Engineer: The binder covers a patch of a Fusobacterium polyketide cyclase where a largely hydrophobic helical stretch lies beside more polar strands and loops.

The target sequence is: MIFSIEKTFDFDIKIVWNVITNFKKYHWRSELSRVDIINEKEFIEVTKDGYLTNFKIIKEEKFKYLEFKINNSNLEGYWKGEFLVENGKTKIKFVEDLKAKKTWLTPILKIYVKRQQKIYMKNLEKYLYENVNKLGV

The starting nanobody, numbered sequentially along its chain, is: QVQLVESGGGLVQAGGSLRLSCAASGFNNKKFMVYWYRQAPGKEREWVAAIFGEENDTEYADSVKGRFTISRDNAKNTVYLQMNSLKPEDTAVYYCYVLRVEEYWGQGTQVTVSA

A model of the two together, with the target as the first chain:
């Protein structure tokens, strides 16, 4: 299952990158109750439903690319993020390449993942707008 | 402890209607995603409908869109599946399903649609 979402923000790429990569400041994420930092490359997201997902950083190219390995009880795979400067704005493209651990979960996980991607982008945009003075120059 | 109990199945003629209920206990239903699945004899389980989050957003399989409606009564901690314009191919055991840390299935309720 492959899921992709793109969004362009009228913000500097360093600002967008720093917000996305600061995993311990997760309060802007509406679907999370907690993030547990395990080490420099590994963290656990806990949803408000109590769902735990393990993320392990595989590749990181500052201001360009971020890749996680994803694992939880129902799915596993990879999250990939590309960051581009486009006409003085920041364009991000997220791609999730995921496999359901049980075949009958595939349709509900497709719905779930698509919804979570949209919620993430809405949360990010709202946070950037509300904090432009604190985040920027 | 989480329990799910389906009811409302039965025998109905094609074009008829049934309303299935999924009574939940041991959790706060309004925070969880609730799904209906069905399984016809000799076939794999098939997702039918879903109700999400506190806003009660809904999703349906293409085979039931416009005929089936999922809804939730948070006061009764119960999810419903209203099935209209039933067809013989809707004949199956219908299950409610919740996925949290663990998965929870009801026992199922039989729906039989005669020609």

What holds them together?

Analyst: All structures and binding effects here are computed, and no binder has been made or tested. The binder's framework aromatics Tyr37, Trp47 and Trp105 cover target Trp104, Pro107, Ile108 and Ile111. CDR2 meets target Arg115, CDR1 reaches Asp49 and Tyr112, and CDR3 lies against Asn74, Lys102 and Leu105.

Engineer: Is the binder replacement Met33→Asn, in CDR1, favourable?

Analyst: Yes, it is predicted to be, and this design becomes the incumbent, the base for further replacements. Methionine rests against target Tyr112, whereas the smaller, polar asparagine only grazes it. That reduced contact doesn't explain the gain.

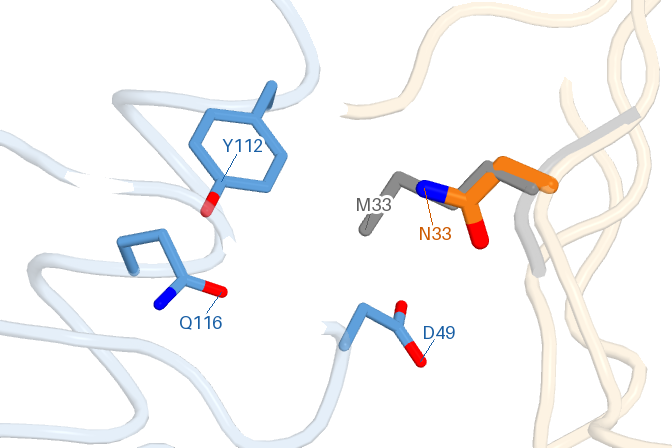
Met33→Asn near target Asp49, Tyr112 and Gln116, with the old side chain gray, the new orange and target residues blue. Only one of the repeated predictions is pictured each time, with dashes for its possible hydrogen bonds; the description keeps to bonds found in a majority of the models.

Engineer: Should I prioritize Lys30→Glu in CDR1 with Phe52→Met in CDR2?

Analyst: There's no particular reason to; predicted binding is about unchanged, so the incumbent stays. Neither residue at position 30 holds a target contact. Methionine meets target Ile111 and Arg115 as phenylalanine does, suggesting that a flexible hydrophobic chain can serve there.

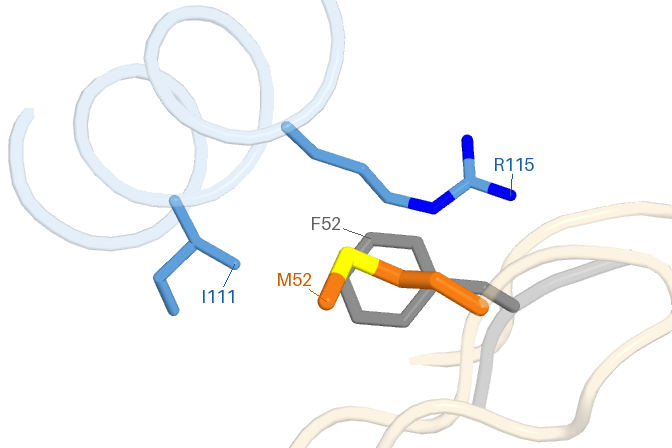
Phe52→Met beside target Ile111 and Arg115.

Engineer: Does binding rise after Phe52→Gln and Glu55→Trp, both in CDR2?

Analyst: No, predicted binding falls. Glutamine keeps target Arg115 but loses Ile111, and tryptophan trades a salt bridge to Arg115 for glancing contact with it and Ile119. Either replacement could be responsible, and new packing of binder Phe32 against target Asp49 doesn't compensate.

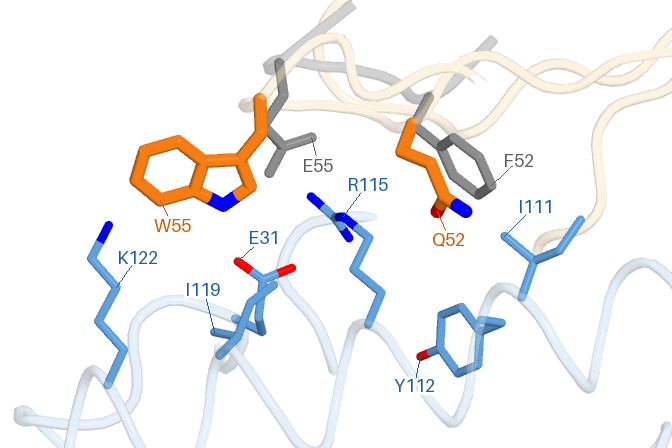
Phe52→Gln and Glu55→Trp near target Ile111, Arg115 and Ile119.

Engineer: How does Asp57→Glu with Glu59→Leu, also in CDR2, rank against the incumbent?

Analyst: Far below it in the predictions. In the incumbent, Asp57 pairs with target Arg115 and Glu59 lies against target Ile111. The new design can't be placed reliably on the target, so its contacts offer no explanation.

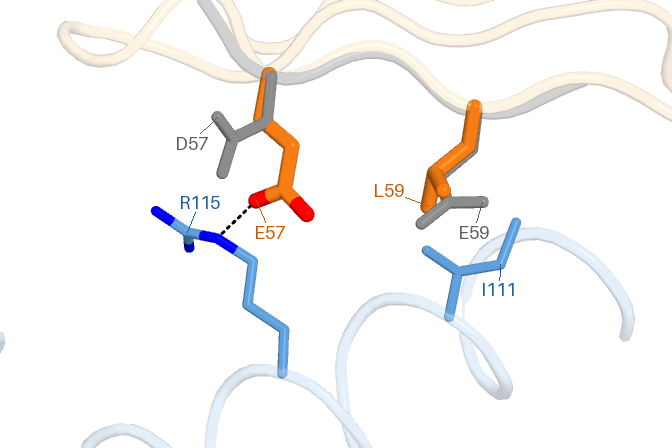
Asp57→Glu and Glu59→Leu with target Ile111 and Arg115.

Engineer: Can Glu55→Asp, with Val101→Asn in CDR3, be regarded as beneficial?

Analyst: Yes, predicted binding improves, and both are carried forward. Asp55 keeps the salt bridge to target Arg115. Where valine merely brushes the surface, Asn101 hydrogen-bonds to the backbone of target Leu52 and makes a backbone hydrogen bond with Ser73. Binder Glu103 also gains a hydrogen bond to target Trp104. These bonds plausibly help, though neither replacement is isolated here.

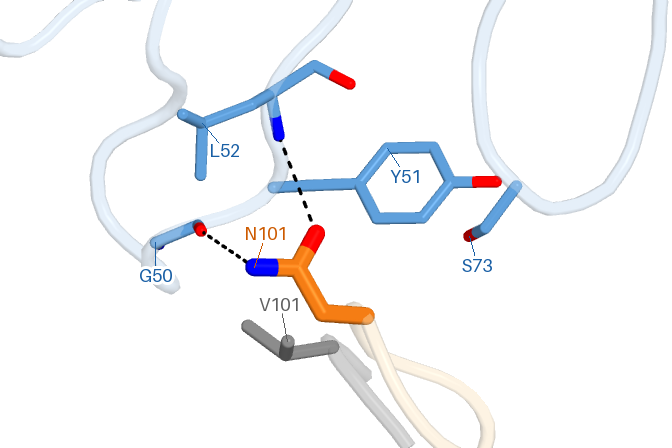
Val101→Asn beside target Gly50, Tyr51, Leu52 and Ser73.

Engineer: Is Leu99→Asn with Arg100→Leu a favourable change in CDR3?

Analyst: It is predicted to be neutral, so the incumbent stays. Asn99 swaps packing against target Asn74 and Leu105 for a hydrogen bond to Asn74. Leu100 rests on target Asp49, giving up arginine's hydrogen bonds to Asp49 and Asn74. Binder Asn101 also loses its bond to target Ser73. Gains and losses may cancel.

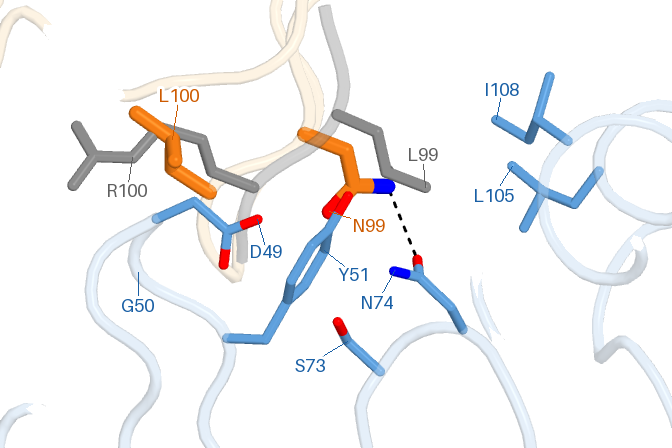
Leu99→Asn and Arg100→Leu near target Asp49, Asn74 and Leu105.

Engineer: Should I prioritize Tyr35→Arg in CDR1 together with Phe52→Trp?

Analyst: No, predicted binding falls sharply, and no dependable bound arrangement emerges. In the incumbent, Tyr35 covers target Ile108, and Phe52 covers target Ile111 and Arg115. A charge against that hydrophobic surface, an oversized ring, or both could be at fault.

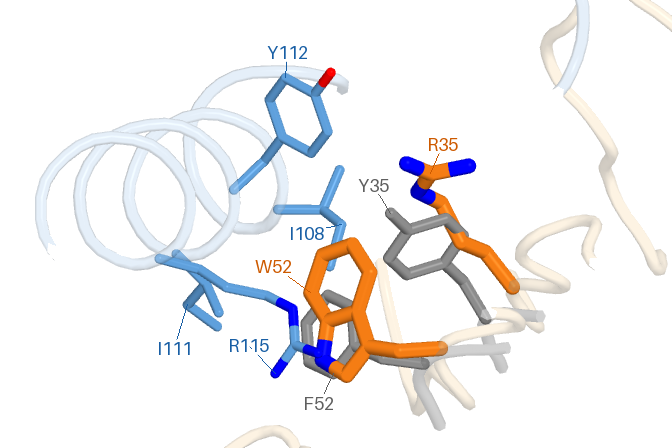
Tyr35→Arg and Phe52→Trp with target Ile108, Ile111 and Arg115.

Engineer: Does binding rise after Phe52→Tyr and Asp55→Trp?

Analyst: No, it is predicted to fall steeply. Tyrosine retains the contacts with target Ile111 and Arg115, but tryptophan hardly reaches Arg115 and cannot form aspartate's salt bridge. Binder Glu103 also loses its hydrogen bond to target Trp104. Bulk at 55 may be unwelcome, though the added hydroxyl at 52 could contribute.

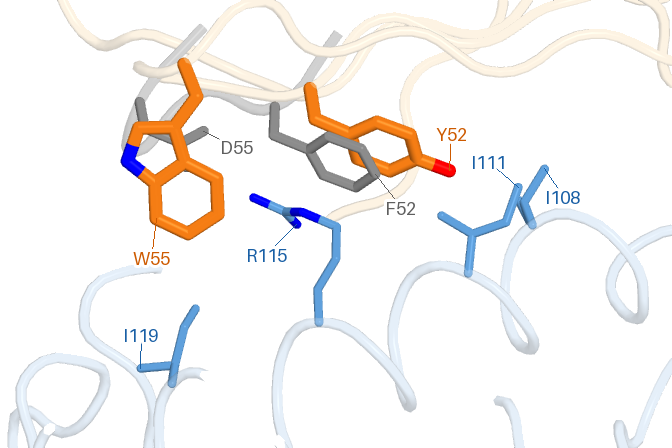
Phe52→Tyr and Asp55→Trp near target Ile111, Arg115 and Ile119.

Engineer: Where does Arg100→Leu alone rank?

Analyst: Level with the incumbent in predicted binding, so it isn't adopted. Arginine's hydrogen bonds with target Asp49 and Asn74 give way to packing against Asp49, which suggests those bonds are replaceable.

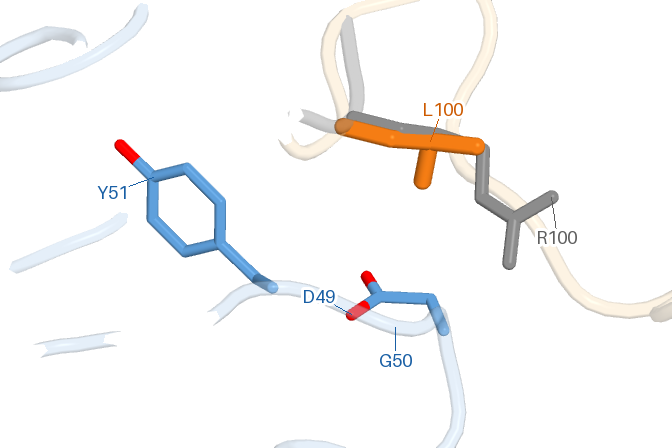
Arg100→Leu beside target Asp49, Gly50 and Tyr51.

Engineer: Can Asp55→Asn with Glu59→Leu be considered beneficial?

Analyst: No, it is predicted to be strongly detrimental. It removes the acids that meet target Arg115 and Ile111, and the binder's placement becomes uncertain. Both designs containing Leu59 fare very badly, which casts suspicion on it without isolating it.

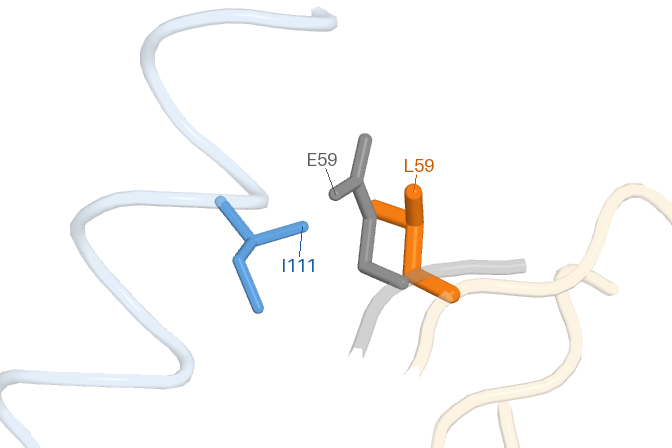
Glu59→Leu with target Ile111.

Engineer: Is Glu103→Asp in CDR3 favourable?

Analyst: Yes, the prediction is favourable, and this becomes the incumbent. Aspartate keeps the salt bridge to target Lys102 and lies against Trp104 instead of hydrogen-bonding to it. Binder Tyr97 now reaches that ring too, so the shorter acid may allow a closer fit.

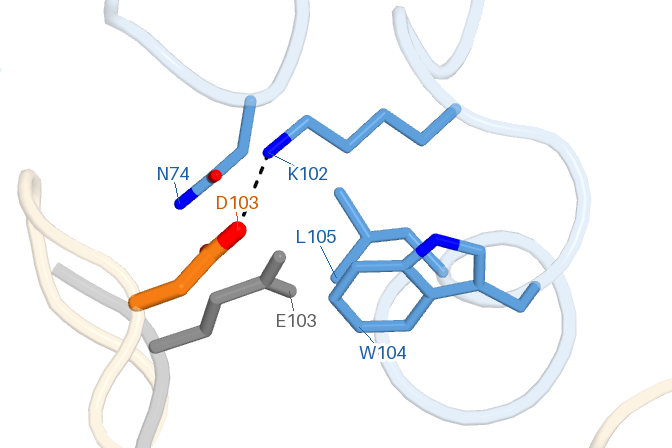
Glu103→Asp near target Lys102 and Trp104.

Engineer: Should I prioritize the reversal Asp55→Glu?

Analyst: Not especially; expected binding is about the same, and Asp55 stays. Glutamate makes no lasting target contact here, while binder Leu99 picks up target Tyr112. The salt bridge from 55 to target Arg115 therefore seems dispensable in this setting.

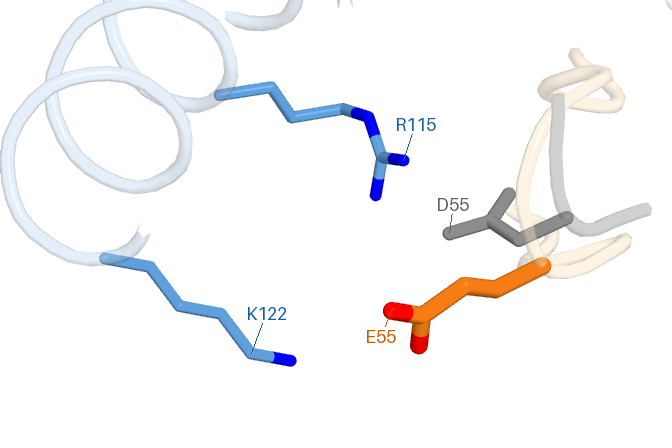
Asp55→Glu near target Arg115 and Lys122.

Engineer: Does binding rise with Tyr97→Leu in CDR3?

Analyst: No, modelled binding stays flat, and tyrosine remains. Its ring spans target Trp104, Leu105 and Ile108, whereas leucine reaches only Trp104. Binder Leu99 shifts from target Tyr51 to Leu105, perhaps covering part of the gap.

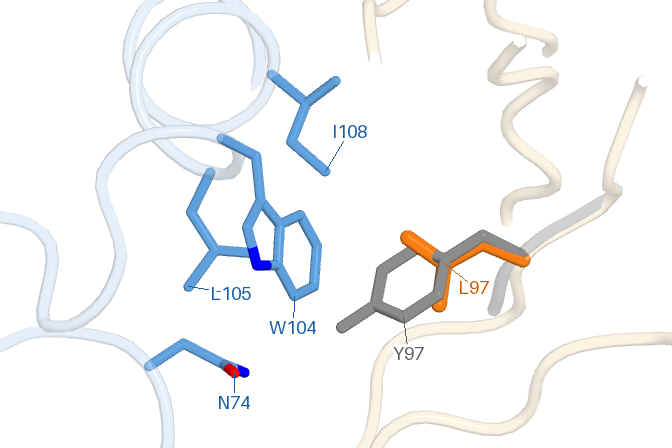
Tyr97→Leu beside target Trp104, Leu105 and Ile108.

Engineer: How should Asn101→Asp be ranked?

Analyst: Below the incumbent in predicted binding. Aspartate keeps target Tyr51 and Ser73 but loses both the packing and the backbone hydrogen bond with Leu52, and binder Leu99 loses target Tyr51. A likely reason is that asparagine's amide can donate a hydrogen bond, which a carboxylate cannot.

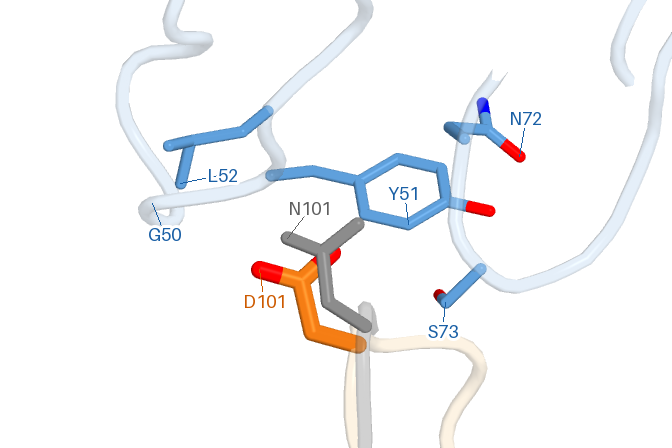
Asn101→Asp beside target Tyr51, Leu52 and Ser73.

Engineer: Is Phe32→Pro in CDR1, combined with Arg100→Leu, beneficial?

Analyst: Yes, it is predicted to help, and both join the incumbent. Proline, like phenylalanine, only skims target Asp49. Leu100 loses arginine's bond to that residue but spreads across target Asp49, Gly50 and Tyr51, keeping the backbone bond to Asn74. Binder Asn29 and Asn33 gain hydrogen bonds to target Asp49, and Asn29 meets target Lys48, although Leu99 leaves target Asn74. Since Leu100 alone is neutral in an earlier incumbent, proline may help by shaping CDR1.

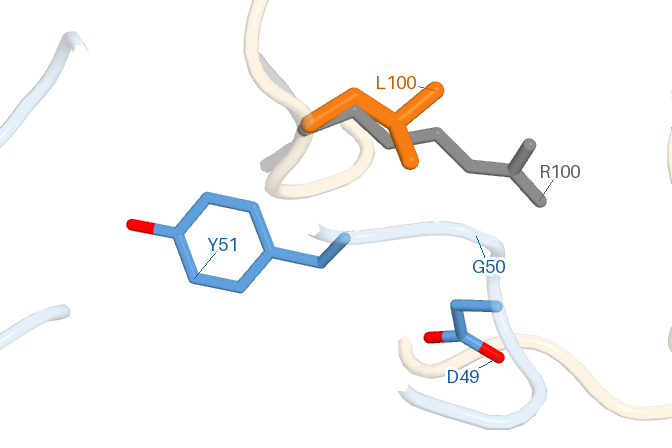
Arg100→Leu against target Asp49, Gly50 and Tyr51.

Engineer: Is Leu99→Gln a favourable change?

Analyst: No, it is predicted to be unfavourable. Leucine now sits among target Tyr51, Leu109 and Tyr112, while glutamine moves to Asn74 and Leu105. Neighbouring CDR3 residues gain hydrogen bonds, but binder Asn33 loses its bond to target Asp49. Leaving that hydrophobic cluster may be the cost, which would fit polar Asn99 being tolerated before leucine occupies it.

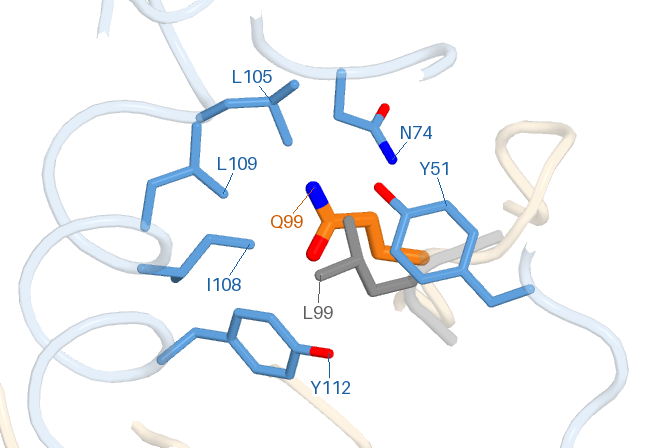
Leu99→Gln among target Tyr51, Asn74, Leu105, Leu109 and Tyr112.

Engineer: Does Asp57→Ala deserve priority?

Analyst: Not particularly; computed binding hardly changes, so Asp57 stays. Alanine gives up a salt bridge and scarcely contacts target Arg115. Binder Asp55 may be partner enough for that charge.

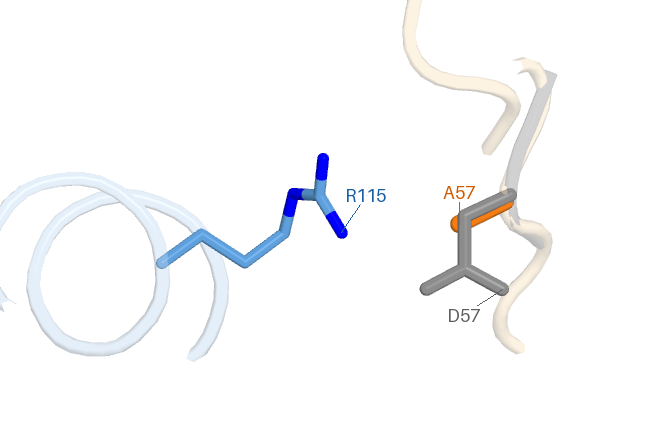
Asp57→Ala beside target Arg115.

Engineer: Does binding rise after Leu100→Ala and Asn101→Lys?

Analyst: No, it is predicted to fall. Alanine retains only target Asp49, and lysine loses asparagine's hydrogen bonds with target Leu52 and Ser73. Binder Asn33 and Glu54 also lose bonds, to target Asp49 and Ser30 respectively. Alanine may be too small and lysine too long, but their effects can't be separated.

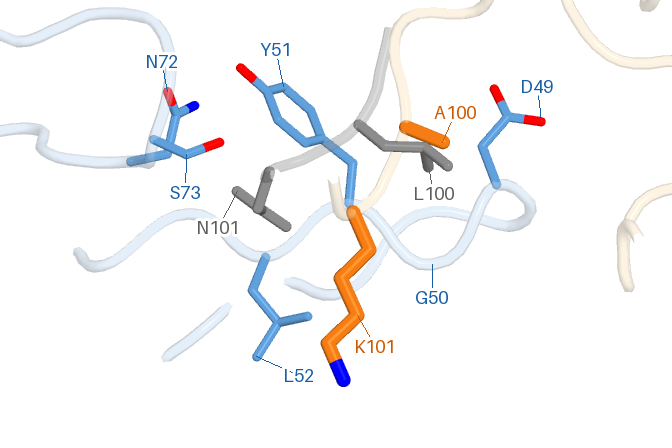
Leu100→Ala and Asn101→Lys near target Asp49, Tyr51, Leu52 and Ser73.

Engineer: Which design is best overall?

Analyst: The one carrying Phe32→Pro, Met33→Asn, Glu55→Asp, Arg100→Leu, Val101→Asn and Glu103→Asp. It is predicted to bind far better than the start, with a confidently modelled interface.

Its sequence is: QVQLVESGGGLVQAGGSLRLSCAASGFNNKKPNVYWYRQAPGKEREWVAAIFGEDNDTEYADSVKGRFTISRDNAKNTVYLQMNSLKPEDTAVYYCYVLLNEDYWGQGTQVTVSA

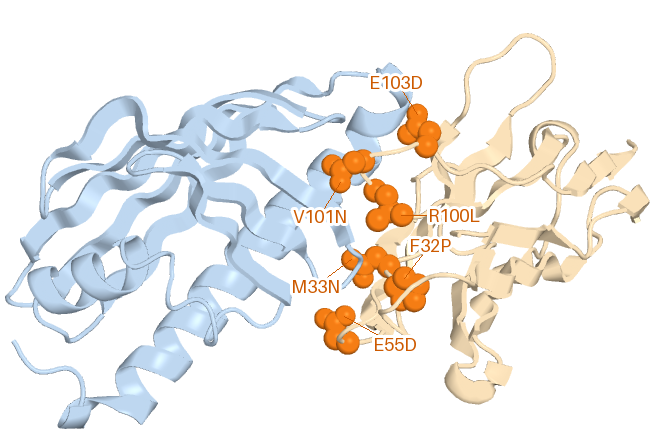
The final complex, with the target pale blue, the binder pale orange and side chains that differ from the start as orange spheres.

Engineer: What does this target want from a binder?

Analyst: The predictions favour hydrophobic cover for its helical stretch, supplied by binder Tyr35, Tyr37, Trp47, Phe52, Tyr97 and Trp105, with methionine tolerated at 52 and leucine at 97. In CDR3 they favour leucines at 99 and 100 around target Tyr51, an amide at 101 for the backbone of target Leu52, and a short acid at 103 for target Lys102. In CDR1 they favour Pro32, alongside Leu100, and Asn33 near target Asp49. Binder acids at 55 and 57 meet target Arg115, though either salt bridge alone appears expendable.

They disfavour glutamine at 99 and aspartate at 101. On the weaker evidence of paired replacements, they also argue against arginine at 35, glutamine or larger rings at 52, tryptophan or asparagine at 55, glutamate at 57, leucine at 59, and alanine at 100 with lysine at 101.